# Designing an antibody Fv against a GIY-YIG nuclease family protein

The target was a small protein of the GIY-YIG nuclease family. Its binding site ran from the N-terminus across a set of strands to the neighbouring helices.

Target sequence: MPIYFTYLLECSDGSYYAGWTSDPDRRLAEHRRGQGSRYTRSRRPLRLVYTAPYATRSEAMKAERALKRLSHAQKRSLAETQELNS

Starting heavy and light variable domains: VH: QVQLQQPGAELVKPGASVKLSCKASGYYSTYYKTNWVKQRPGQGLEWIGNVKSDGSKINYNEKFKNKATLTVDTSSSTAYMQLSSLTSDDSAFYYCVRSFGDLFAYWGQGTLVTVSA VL: EIVMTQAAPSVPVTPGESVSISCRSSKSLFRLVLGFLLNWFLQRPGQSPQLLIYRASNRFSGVPDRFSGSGSETAFTLRTSRVEAEDVGVYYCMQGHESPRTFGSGTKLELK

Computed backbone of the complex, before any changes:
Amino acid sequence: MPIYFTYLLECSDGSYYAGWTSDPDRRLAEHRRGQGSRYTRSRRPLRLVYTAPYATRSEAMKAERALKRLSHAQKRSLAETQELNS
Amino acid sequence: QVQLQQPGAELVKPGASVKLSCKASGYYSTYYKTNWVKQRPGQGLEWIGNVKSDGSKINYNEKFKNKATLTVDTSSSTAYMQLSSLTSDDSAFYYCVRSFGDLFAYWGQGTLVTVSA
Amino acid sequence: EIVMTQAAPSVPVTPGESVSISCRSSKSLFRLVLGFLLNWFLQRPGQSPQLLIYRASNRFSGVPDRFSGSGSETAFTLRTSRVEAEDVGVYYCMQGHESPRTFGSGTKLELK
């Protein structure tokens, strides 16, 4: 059974891009090649700063929506907390 | 399907060391950690520590910092835990567990370590 | 480090009964977006633990829907609506909120 992930990318301008995927390694590589989204294409280089796993696609999609509603400061807090506690 | 293969048992003498293995098959990712968990017969579970799949980060429970050494051989997809200066208190089942963040999804069957003179 | 308490060491049950198992943490297990990082495991006799519930209330893949979890902050409950013989074993809670990961002492579910 696949594991699904939400993630945050830190962009070159300091903004954060939120997404979900079944394969973070593949998805990050796509973003870095400029094949992920228009938003991230113009804001390379990118750094993966947050991931969270989910057992279902539906849960990951719901969580992605929650990530997108967060403020910049809240997204930064998620990234910092993951580095400290991972 | 992810499977974690551990040897069933190890019989060792007090004062010696033992190196336990956990070989993964199936799905591979840089986003998992291999955790080690101790369980004395008939007792509860204690987290020993973990190591990221590429070996780049290791975290120890302070209780086990001077007992356990965690390593990974990425070429063989095998995680190792070495237990040193063995005493009867170290006799236990030792499980490897693949986790993604807080999700402790996949457990090996455990290795029973018996420390006996 | 976070202390996990399972006050009941065992719970005797009759097949078909509903049963609840409690777990408390010494600190809130809340993480933004993720919820409460509380896992439940079942260890059947002679087997390794298996994940039942993660983040307090989410059933892991393949877990029967008679298992459910609830709770928030520091107080959590695992419930099964109809106990079957295969549900016999020891139930452990674990916090995934911070390092070191810590487990409760376990609650043994026994058939009468």
């Amino acid at each position: 059974m696949p594991i699904y992930f939400t993630y945050l990318l830190e962009c070159s301008d300091g903004s954060y891009y939120a997404g979900w995927t079944s394969d973070p390694d593949r998805r990050l590589a796509e973003h870095r090649r400029g094949q992920g989204s228009r938003y991230t294409r113009s804001r390379r280089p990118l750094r993966l700063v947050y991931t969270a796993p989910y057992a279902t696609r539906s849960e990951a999609m719901k969580a992605e929506r929650a990530l997108k509603r967060l403020s910049h400061a809240q997204k930064r807090s998620l990234a910092e907390t993951q580095e400290l506690n991972s | 399907q992810v499977q974690l293969q551990q040897p069933g048992a190890e019989l060792v003498k007090p004062g010696a060391s033992v190196k336990l293995s956990c070989k993964a098959s199936g799905y591979y990712s840089t986003y998992y950690k291999t955790n080690w968990v101790k369980q004395r017969p008939g007792q509860g579970l204690e987290w020993i520590g973990n190591v990221k799949s590429d070996g780049s980060k290791i975290n120890y429970n302070e209780k086990f910092k001077n007992k356990a050494t965690l390593t990974v051989d990425t070429s063989s997809s095998t995680a190792y835990m070495q237990l040193s200066s063995l005493t009867s208190d170290d006799s236990a089942f030792y499980y490897c567990v693949r986790s993604f963040g807080d999700l402790f999804a996949y457990w090996g069957q455990g290795t029973l370590v018996t420390v006996s003179a | 480090e976070i202390v996990m308490t399972q006050a009941a060491p065992s719970v005797p049950v009759t097949p078909g009964e509903s049963v609840s198992i409690s777990c408390r943490s010494s600190k809130s297990l809340f993480r933004l977006v993720l919820g409460f990082l509380l896992n439940w495991f079942l260890q059947r006799p002679g087997q390794s633990p298996q994940l039942l519930i993660y983040r307090a209330s989410n059933r892991f893949s393949g877990v029967p829907d008679r298992f459910s979890g609830s709770g928030s902050e520091t107080a959590f409950t695992l419930r099964t609506s109809r106990v079957e013989a295969e549900d016999v074993g020891v139930y452990y809670c674990m916090q995934g909120h911070e390092s070191p990961r810590t487990f409760g002492s376990g609650t043994k579910l026994e058939l009468k």

All structures and binding outcomes described here were computed, not measured. Residues are numbered sequentially along each chain, and those marked heavy or light belong to the antibody. Each candidate was built from and compared with the reference, the best design up to that point, initially the starting Fv.

## The strand surface and its polar rim

Candidate 1, carrying heavy Lys33→Tyr and light Tyr54→His, was predicted to leave binding about unchanged. Heavy position 33 traded a hydrogen bond to the backbone of target Ser86 for packing against it. Light Tyr54 had hydrogen-bonded to target Glu59 and the Ala55 backbone, whereas histidine only grazed target Pro53 and Ala55. New light-chain contacts with target Tyr54, Glu59 and Ala63 may have compensated. Neither replacement was kept.

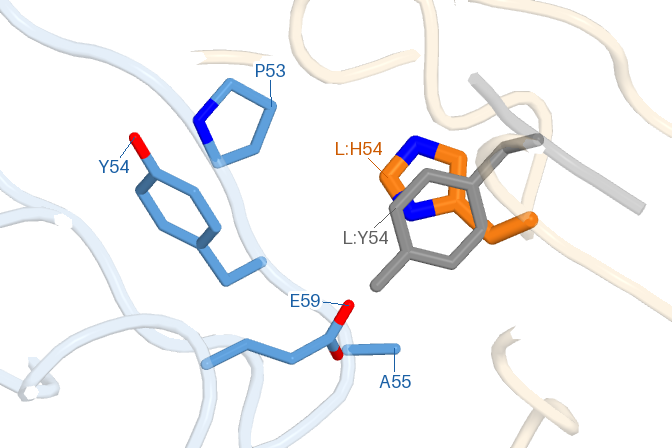
Light Tyr54→His, with the old side chain in gray, the new one in orange and target Pro53, Tyr54, Ala55 and Glu59 in blue. Throughout, dashed lines are the polar contacts of just the one model drawn; some don't hold up in repeat predictions, and the text doesn't count them.

Heavy Lys57→Ser and heavy Phe100→Ile, in candidate 2, made little difference to predicted binding and were dropped. Serine gave up only faint contacts with target Glu83 and Ser86. In CDR-H3, isoleucine lost target Ile3 but still covered Phe5 and Pro53, suggesting that a smaller hydrophobic group could serve this patch.

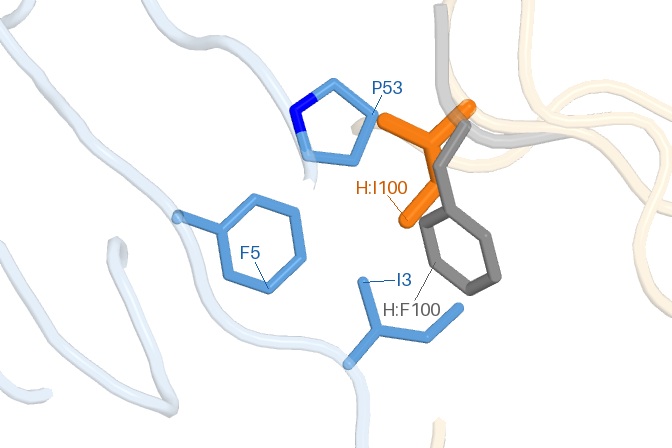
Heavy Phe100→Ile beside target Ile3, Phe5 and Pro53.

Candidate 3 combined heavy Tyr27→Asn with light Phe60→Val, and predicted binding held level. The tyrosine had merely brushed target Ser22, so there was little to lose. Valine lay against target Met1 instead of Ala55, apparently an even trade. The reference stood.

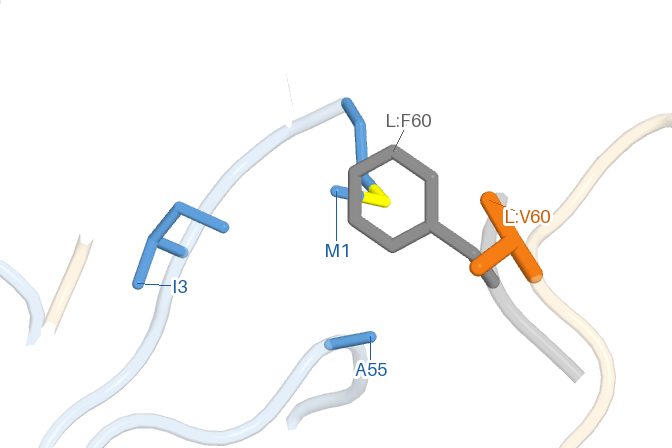
Light Phe60→Val beside target Met1, Ile3 and Ala55.

Heavy Lys33→Pro and heavy Ser53→Ala, in candidate 4, were predicted to impair binding and were discarded. Proline lost the hydrogen bond to target Ser86, while heavy position 53 made no lasting contact in either form. Tyrosine had given up the same bond harmlessly, so the cost may have come from losing the contact altogether or from proline constraining the backbone.

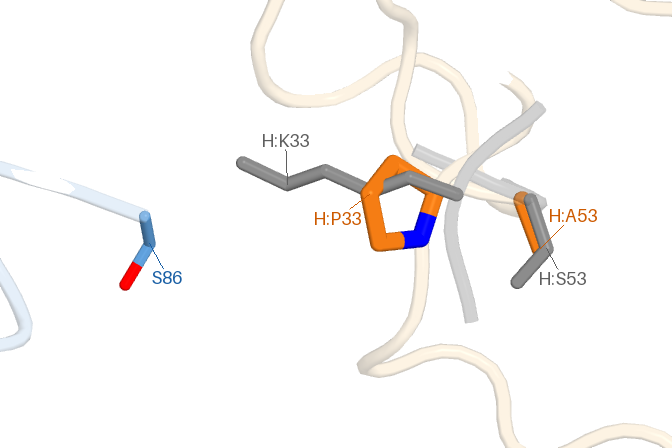
Heavy Lys33→Pro and Ser53→Ala, shown with target Ser86.

With heavy Tyr31→Asp and heavy Gly101→Asn, candidate 5 was predicted to bind much like the reference and was not adopted. The tyrosine had rested against target Pro24, Asp25, Leu48 and Thr51 and hydrogen-bonded to Asp25; aspartate lost nearly all of this. The asparagine, however, bonded to the backbone of target Thr51 and met Pro53, so a gain may have masked a loss.

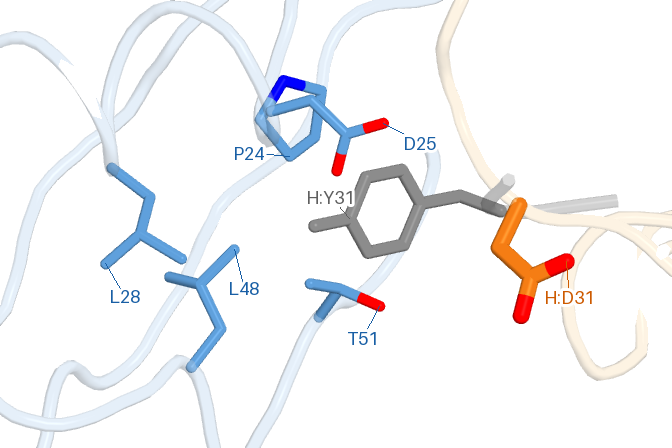
Heavy Tyr31→Asp beside target Pro24, Asp25, Leu48 and Thr51.

Candidate 6 paired heavy Asp102→Val with light Arg55→Glu and was predicted to impair binding. Valine lost only a marginal contact with target Pro53. The arginine had donated a hydrogen bond to that residue's backbone, which a glutamate carboxylate cannot do, making it the likelier loss. Neither replacement was retained.

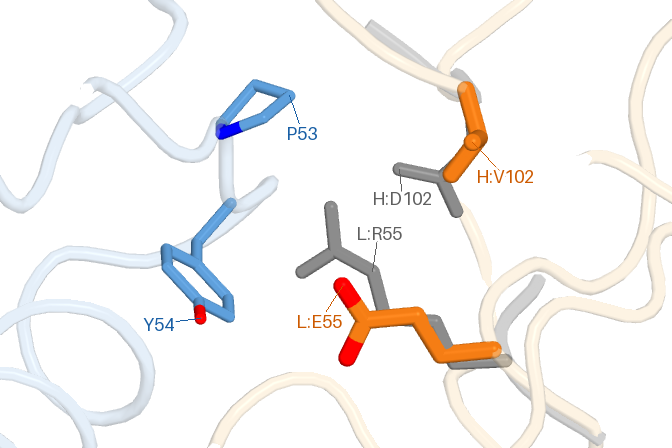
Light Arg55→Glu and heavy Asp102→Val near target Pro53 and Tyr54.

Heavy Tyr31→Val and heavy Lys57→Asn left the predicted binding of candidate 7 about the same, and the reference stayed. Valine exchanged the tyrosine's broad contacts for nonpolar packing against target Phe5 and Pro24, while asparagine remained loosely near target Ser86. The tyrosine's hydrogen bond thus appeared dispensable.

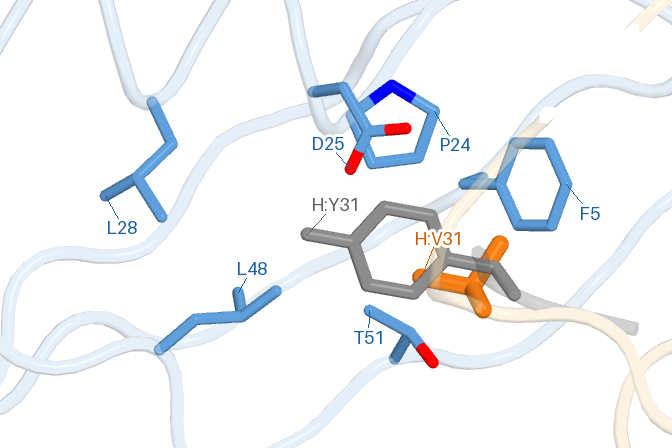
Heavy Tyr31→Val beside target Phe5, Pro24, Asp25 and Leu48.

## The helical patch and the loop at target Ala55

Candidate 8 introduced light Val33→Phe and light Ser99→Gln, which were predicted to improve binding. Valine had reached target Leu67 and Leu70; the ring also reached Ala66 and Leu78, although light Leu32 loosened its hold on the latter. Glutamine made faint new contacts with target Asn85 and Ser86, and light Ser61 gained a hydrogen bond to the target Ala55 backbone. Fuller coverage of the hydrophobic patch was a plausible cause, though neither replacement was tested alone. This candidate became the reference.

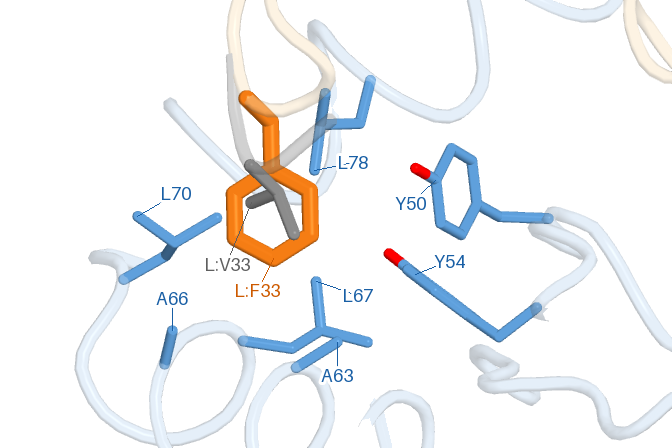
Light Val33→Phe among target Ala66, Leu67, Leu70 and Leu78.

Light Tyr54→Ser and light Arg55→Lys, in candidate 9, were predicted to impair binding severely and were rejected. Lysine kept the backbone hydrogen bond to target Pro53, but serine lost the tyrosine's contacts with target Ala55 and Glu59. Because histidine had been tolerated without those hydrogen bonds, the ring's bulk may have mattered more, although lysine could have shared the blame.

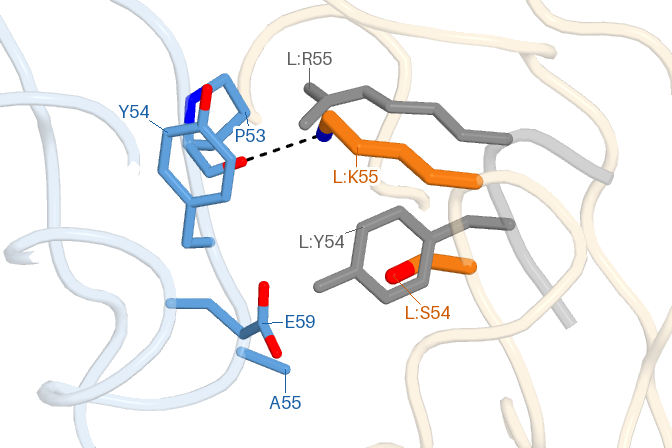
Light Tyr54→Ser and Arg55→Lys beside target Pro53, Tyr54, Ala55 and Glu59.

For candidate 10, heavy Gly101→Thr and light Asn58→Ser were predicted to improve binding, and both entered the reference. Threonine skimmed target Thr51, Pro53 and Gln82, where glycine had made no stable contact, and light position 58 stayed at the fringe of target Glu59. Heavy Ser29 gained a hydrogen bond to target Asp25, but these modest shifts did not clearly explain the result.

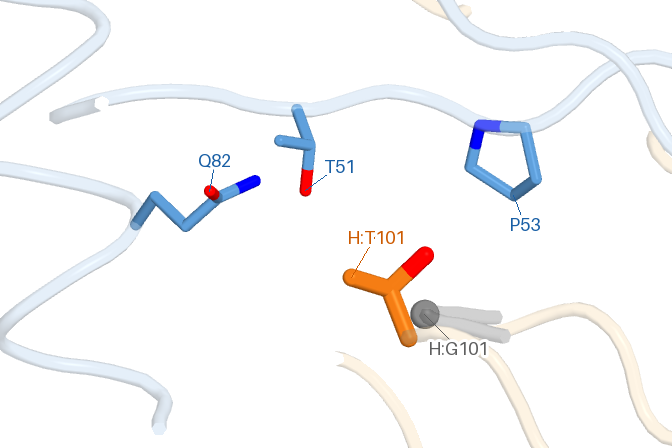
Heavy Gly101→Thr near target Thr51, Pro53 and Gln82.

Candidate 11, with heavy Leu103→Tyr and light Phe33→Leu, was predicted to impair binding and was set aside. Tyrosine preserved the contacts with target Ile3 and Pro53. Light Leu33 held target Ala66 and Leu67 but fell short of Leu70 and Leu78, consistent with a need to span the whole patch.

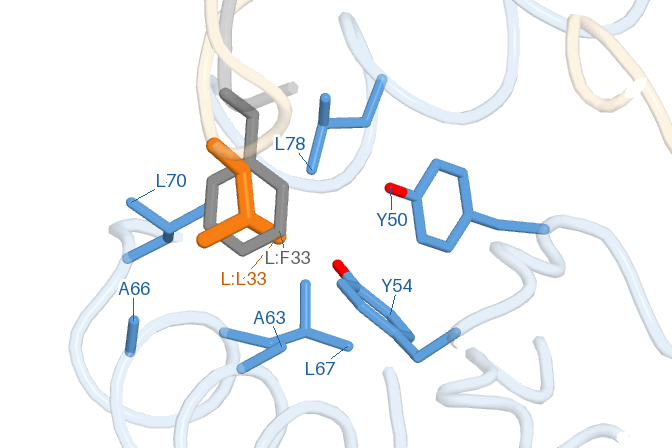
Light Phe33→Leu among target Ala66, Leu67, Leu70 and Leu78.

Light Arg31→Thr and light Phe33→Met, in candidate 12, were predicted to impair binding greatly, so neither was kept. Threonine lost the arginine's packing against target Thr81, while methionine reached the same residues as phenylalanine. The cause could have been the missing arginine, a flexible chain filling the patch less well than a rigid ring, or both.

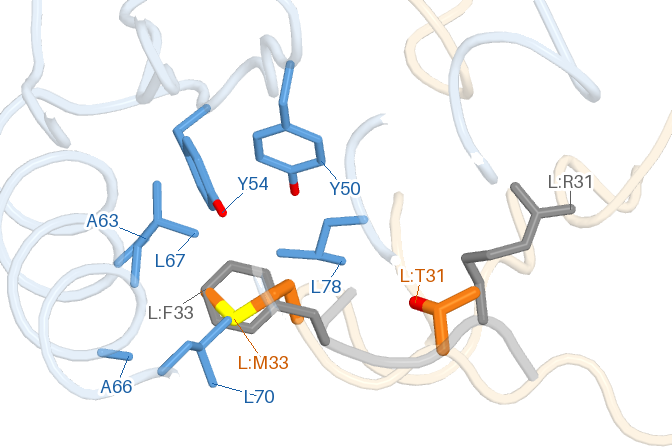
Light Phe33→Met and Arg31→Thr, shown with target Ala66, Leu67, Leu70 and Leu78.

Candidate 13 joined light Ser58→Gly to light Phe60→Leu and was predicted to impair binding sharply. Glycine lost a weak contact with target Glu59, and leucine kept target Met1 but not Ala55. Neighbouring light Ser61 also lost its contact with target Met1 and its hydrogen bond to Ala55. Since valine had earlier been tolerated at light position 60, a wider disturbance of CDR-L2, perhaps through glycine's flexibility, seemed plausible. The reference was unchanged.

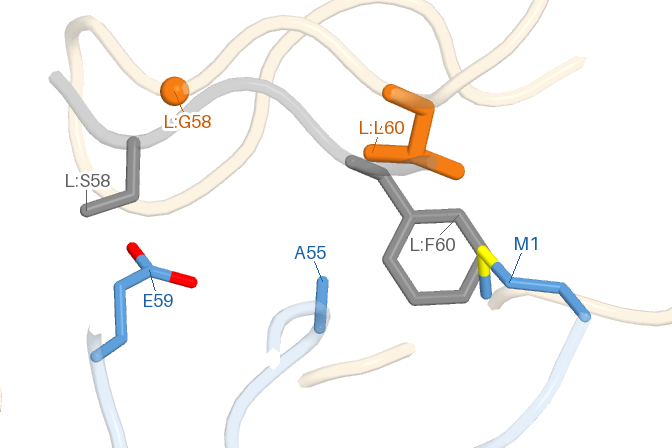
Light Phe60→Leu and Ser58→Gly near target Met1, Ala55 and Glu59.

## The edges of the hydrophobic surfaces

Heavy Phe100→Tyr and light Leu34→Phe, in candidate 14, were predicted to impair binding and were dropped. Tyrosine retained target Ile3, Phe5 and Pro53, and the new phenylalanine firmed up contacts with target Tyr50 and Ala52. However, heavy Ser29 and light Ser61 lost their hydrogen bonds to the target. Those losses, or a hydroxyl on a nonpolar surface, may have outweighed the added packing.

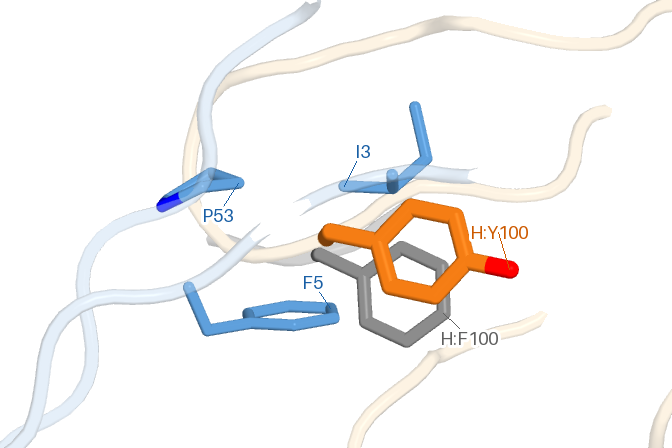
Heavy Phe100→Tyr beside target Ile3, Phe5 and Pro53.

Candidate 15 carried heavy Tyr31→Ile and light Leu32→Phe, which were predicted to improve binding and passed into the reference. Isoleucine left target Asp25 and Leu48 and settled against Phe5 and Pro24. Light Leu32 had only grazed target Leu78, whereas phenylalanine lay against Leu70, Gln74 and Leu78. Valine at heavy position 31 had made the same contacts as isoleucine without evident benefit, which pointed tentatively to the new ring.

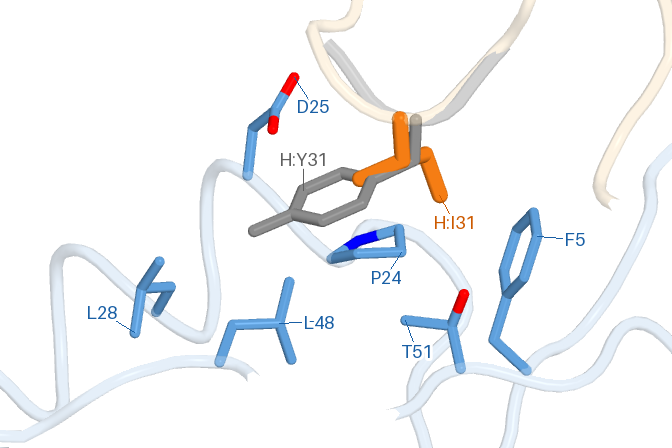
Heavy Tyr31→Ile beside target Phe5, Pro24, Asp25 and Leu48.

In candidate 16, heavy Thr101→Phe and light Ser61→Tyr were predicted to impair binding and were not kept. Phenylalanine met target Glu83 in place of the threonine's faint contacts, while tyrosine preserved the serine's interactions and added packing against target Ala55. Elsewhere, heavy Tyr106 lost a hydrogen bond to target Met1, light Arg31 left target Thr81, and light Phe60 left target Ile3. The added bulk may have shifted the fit.

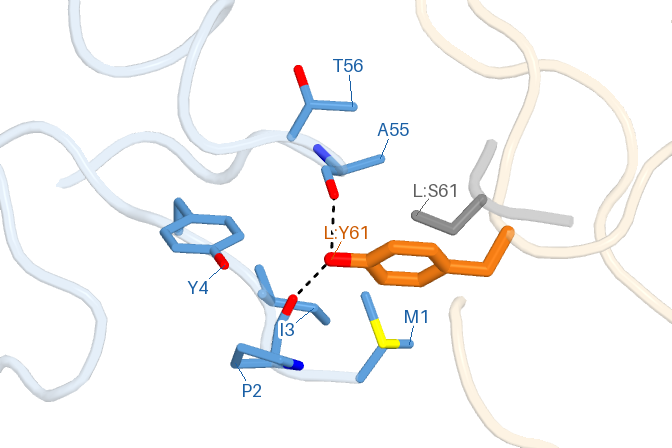
Light Ser61→Tyr near target Met1, Ile3, Ala55 and Thr56.

## The interface as a whole

Candidate 15 was the best design, predicted to bind far better than the start. It carried heavy Tyr31→Ile and Gly101→Thr, with light Leu32→Phe, Val33→Phe, Asn58→Ser and Ser99→Gln.

Final sequences: VH: QVQLQQPGAELVKPGASVKLSCKASGYYSTIYKTNWVKQRPGQGLEWIGNVKSDGSKINYNEKFKNKATLTVDTSSSTAYMQLSSLTSDDSAFYYCVRSFTDLFAYWGQGTLVTVSA VL: EIVMTQAAPSVPVTPGESVSISCRSSKSLFRFFLGFLLNWFLQRPGQSPQLLIYRASSRFSGVPDRFSGSGSETAFTLRTSRVEAEDVGVYYCMQGHEQPRTFGSGTKLELK

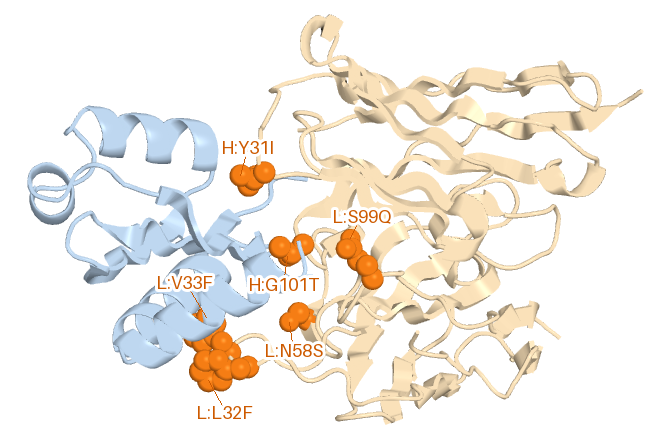
The final complex, with the target in pale blue, the antibody in pale orange and side chains that differ from the start as orange spheres.

Because replacements came in pairs, preferences at single positions remain inferences. The predictions favored aromatic rings at light positions 32 and 33, covering the helical patch around target Leu67, Leu70 and Leu78, with light Arg31 against target Thr81. They also favored nonpolar side chains at heavy positions 31, 100 and 103, over target Ile3, Phe5, Pro24 and Pro53.

Around these surfaces, the favored design placed hydrogen-bonding groups: light Tyr54, Arg55 and Ser61 along the target backbone at Pro53 and Ala55, heavy Ser29 and Thr30 at target Asp25, and heavy Tyr106 at target Met1. The predictions disfavored candidates that removed the ring at light position 33 or 54, replaced light Arg55, put proline at heavy 33, or combined glycine at light 58 with leucine at light 60. They also argued against adding rings indiscriminately, as at heavy 101 and light 34 or 61, where new packing came with lost contacts elsewhere.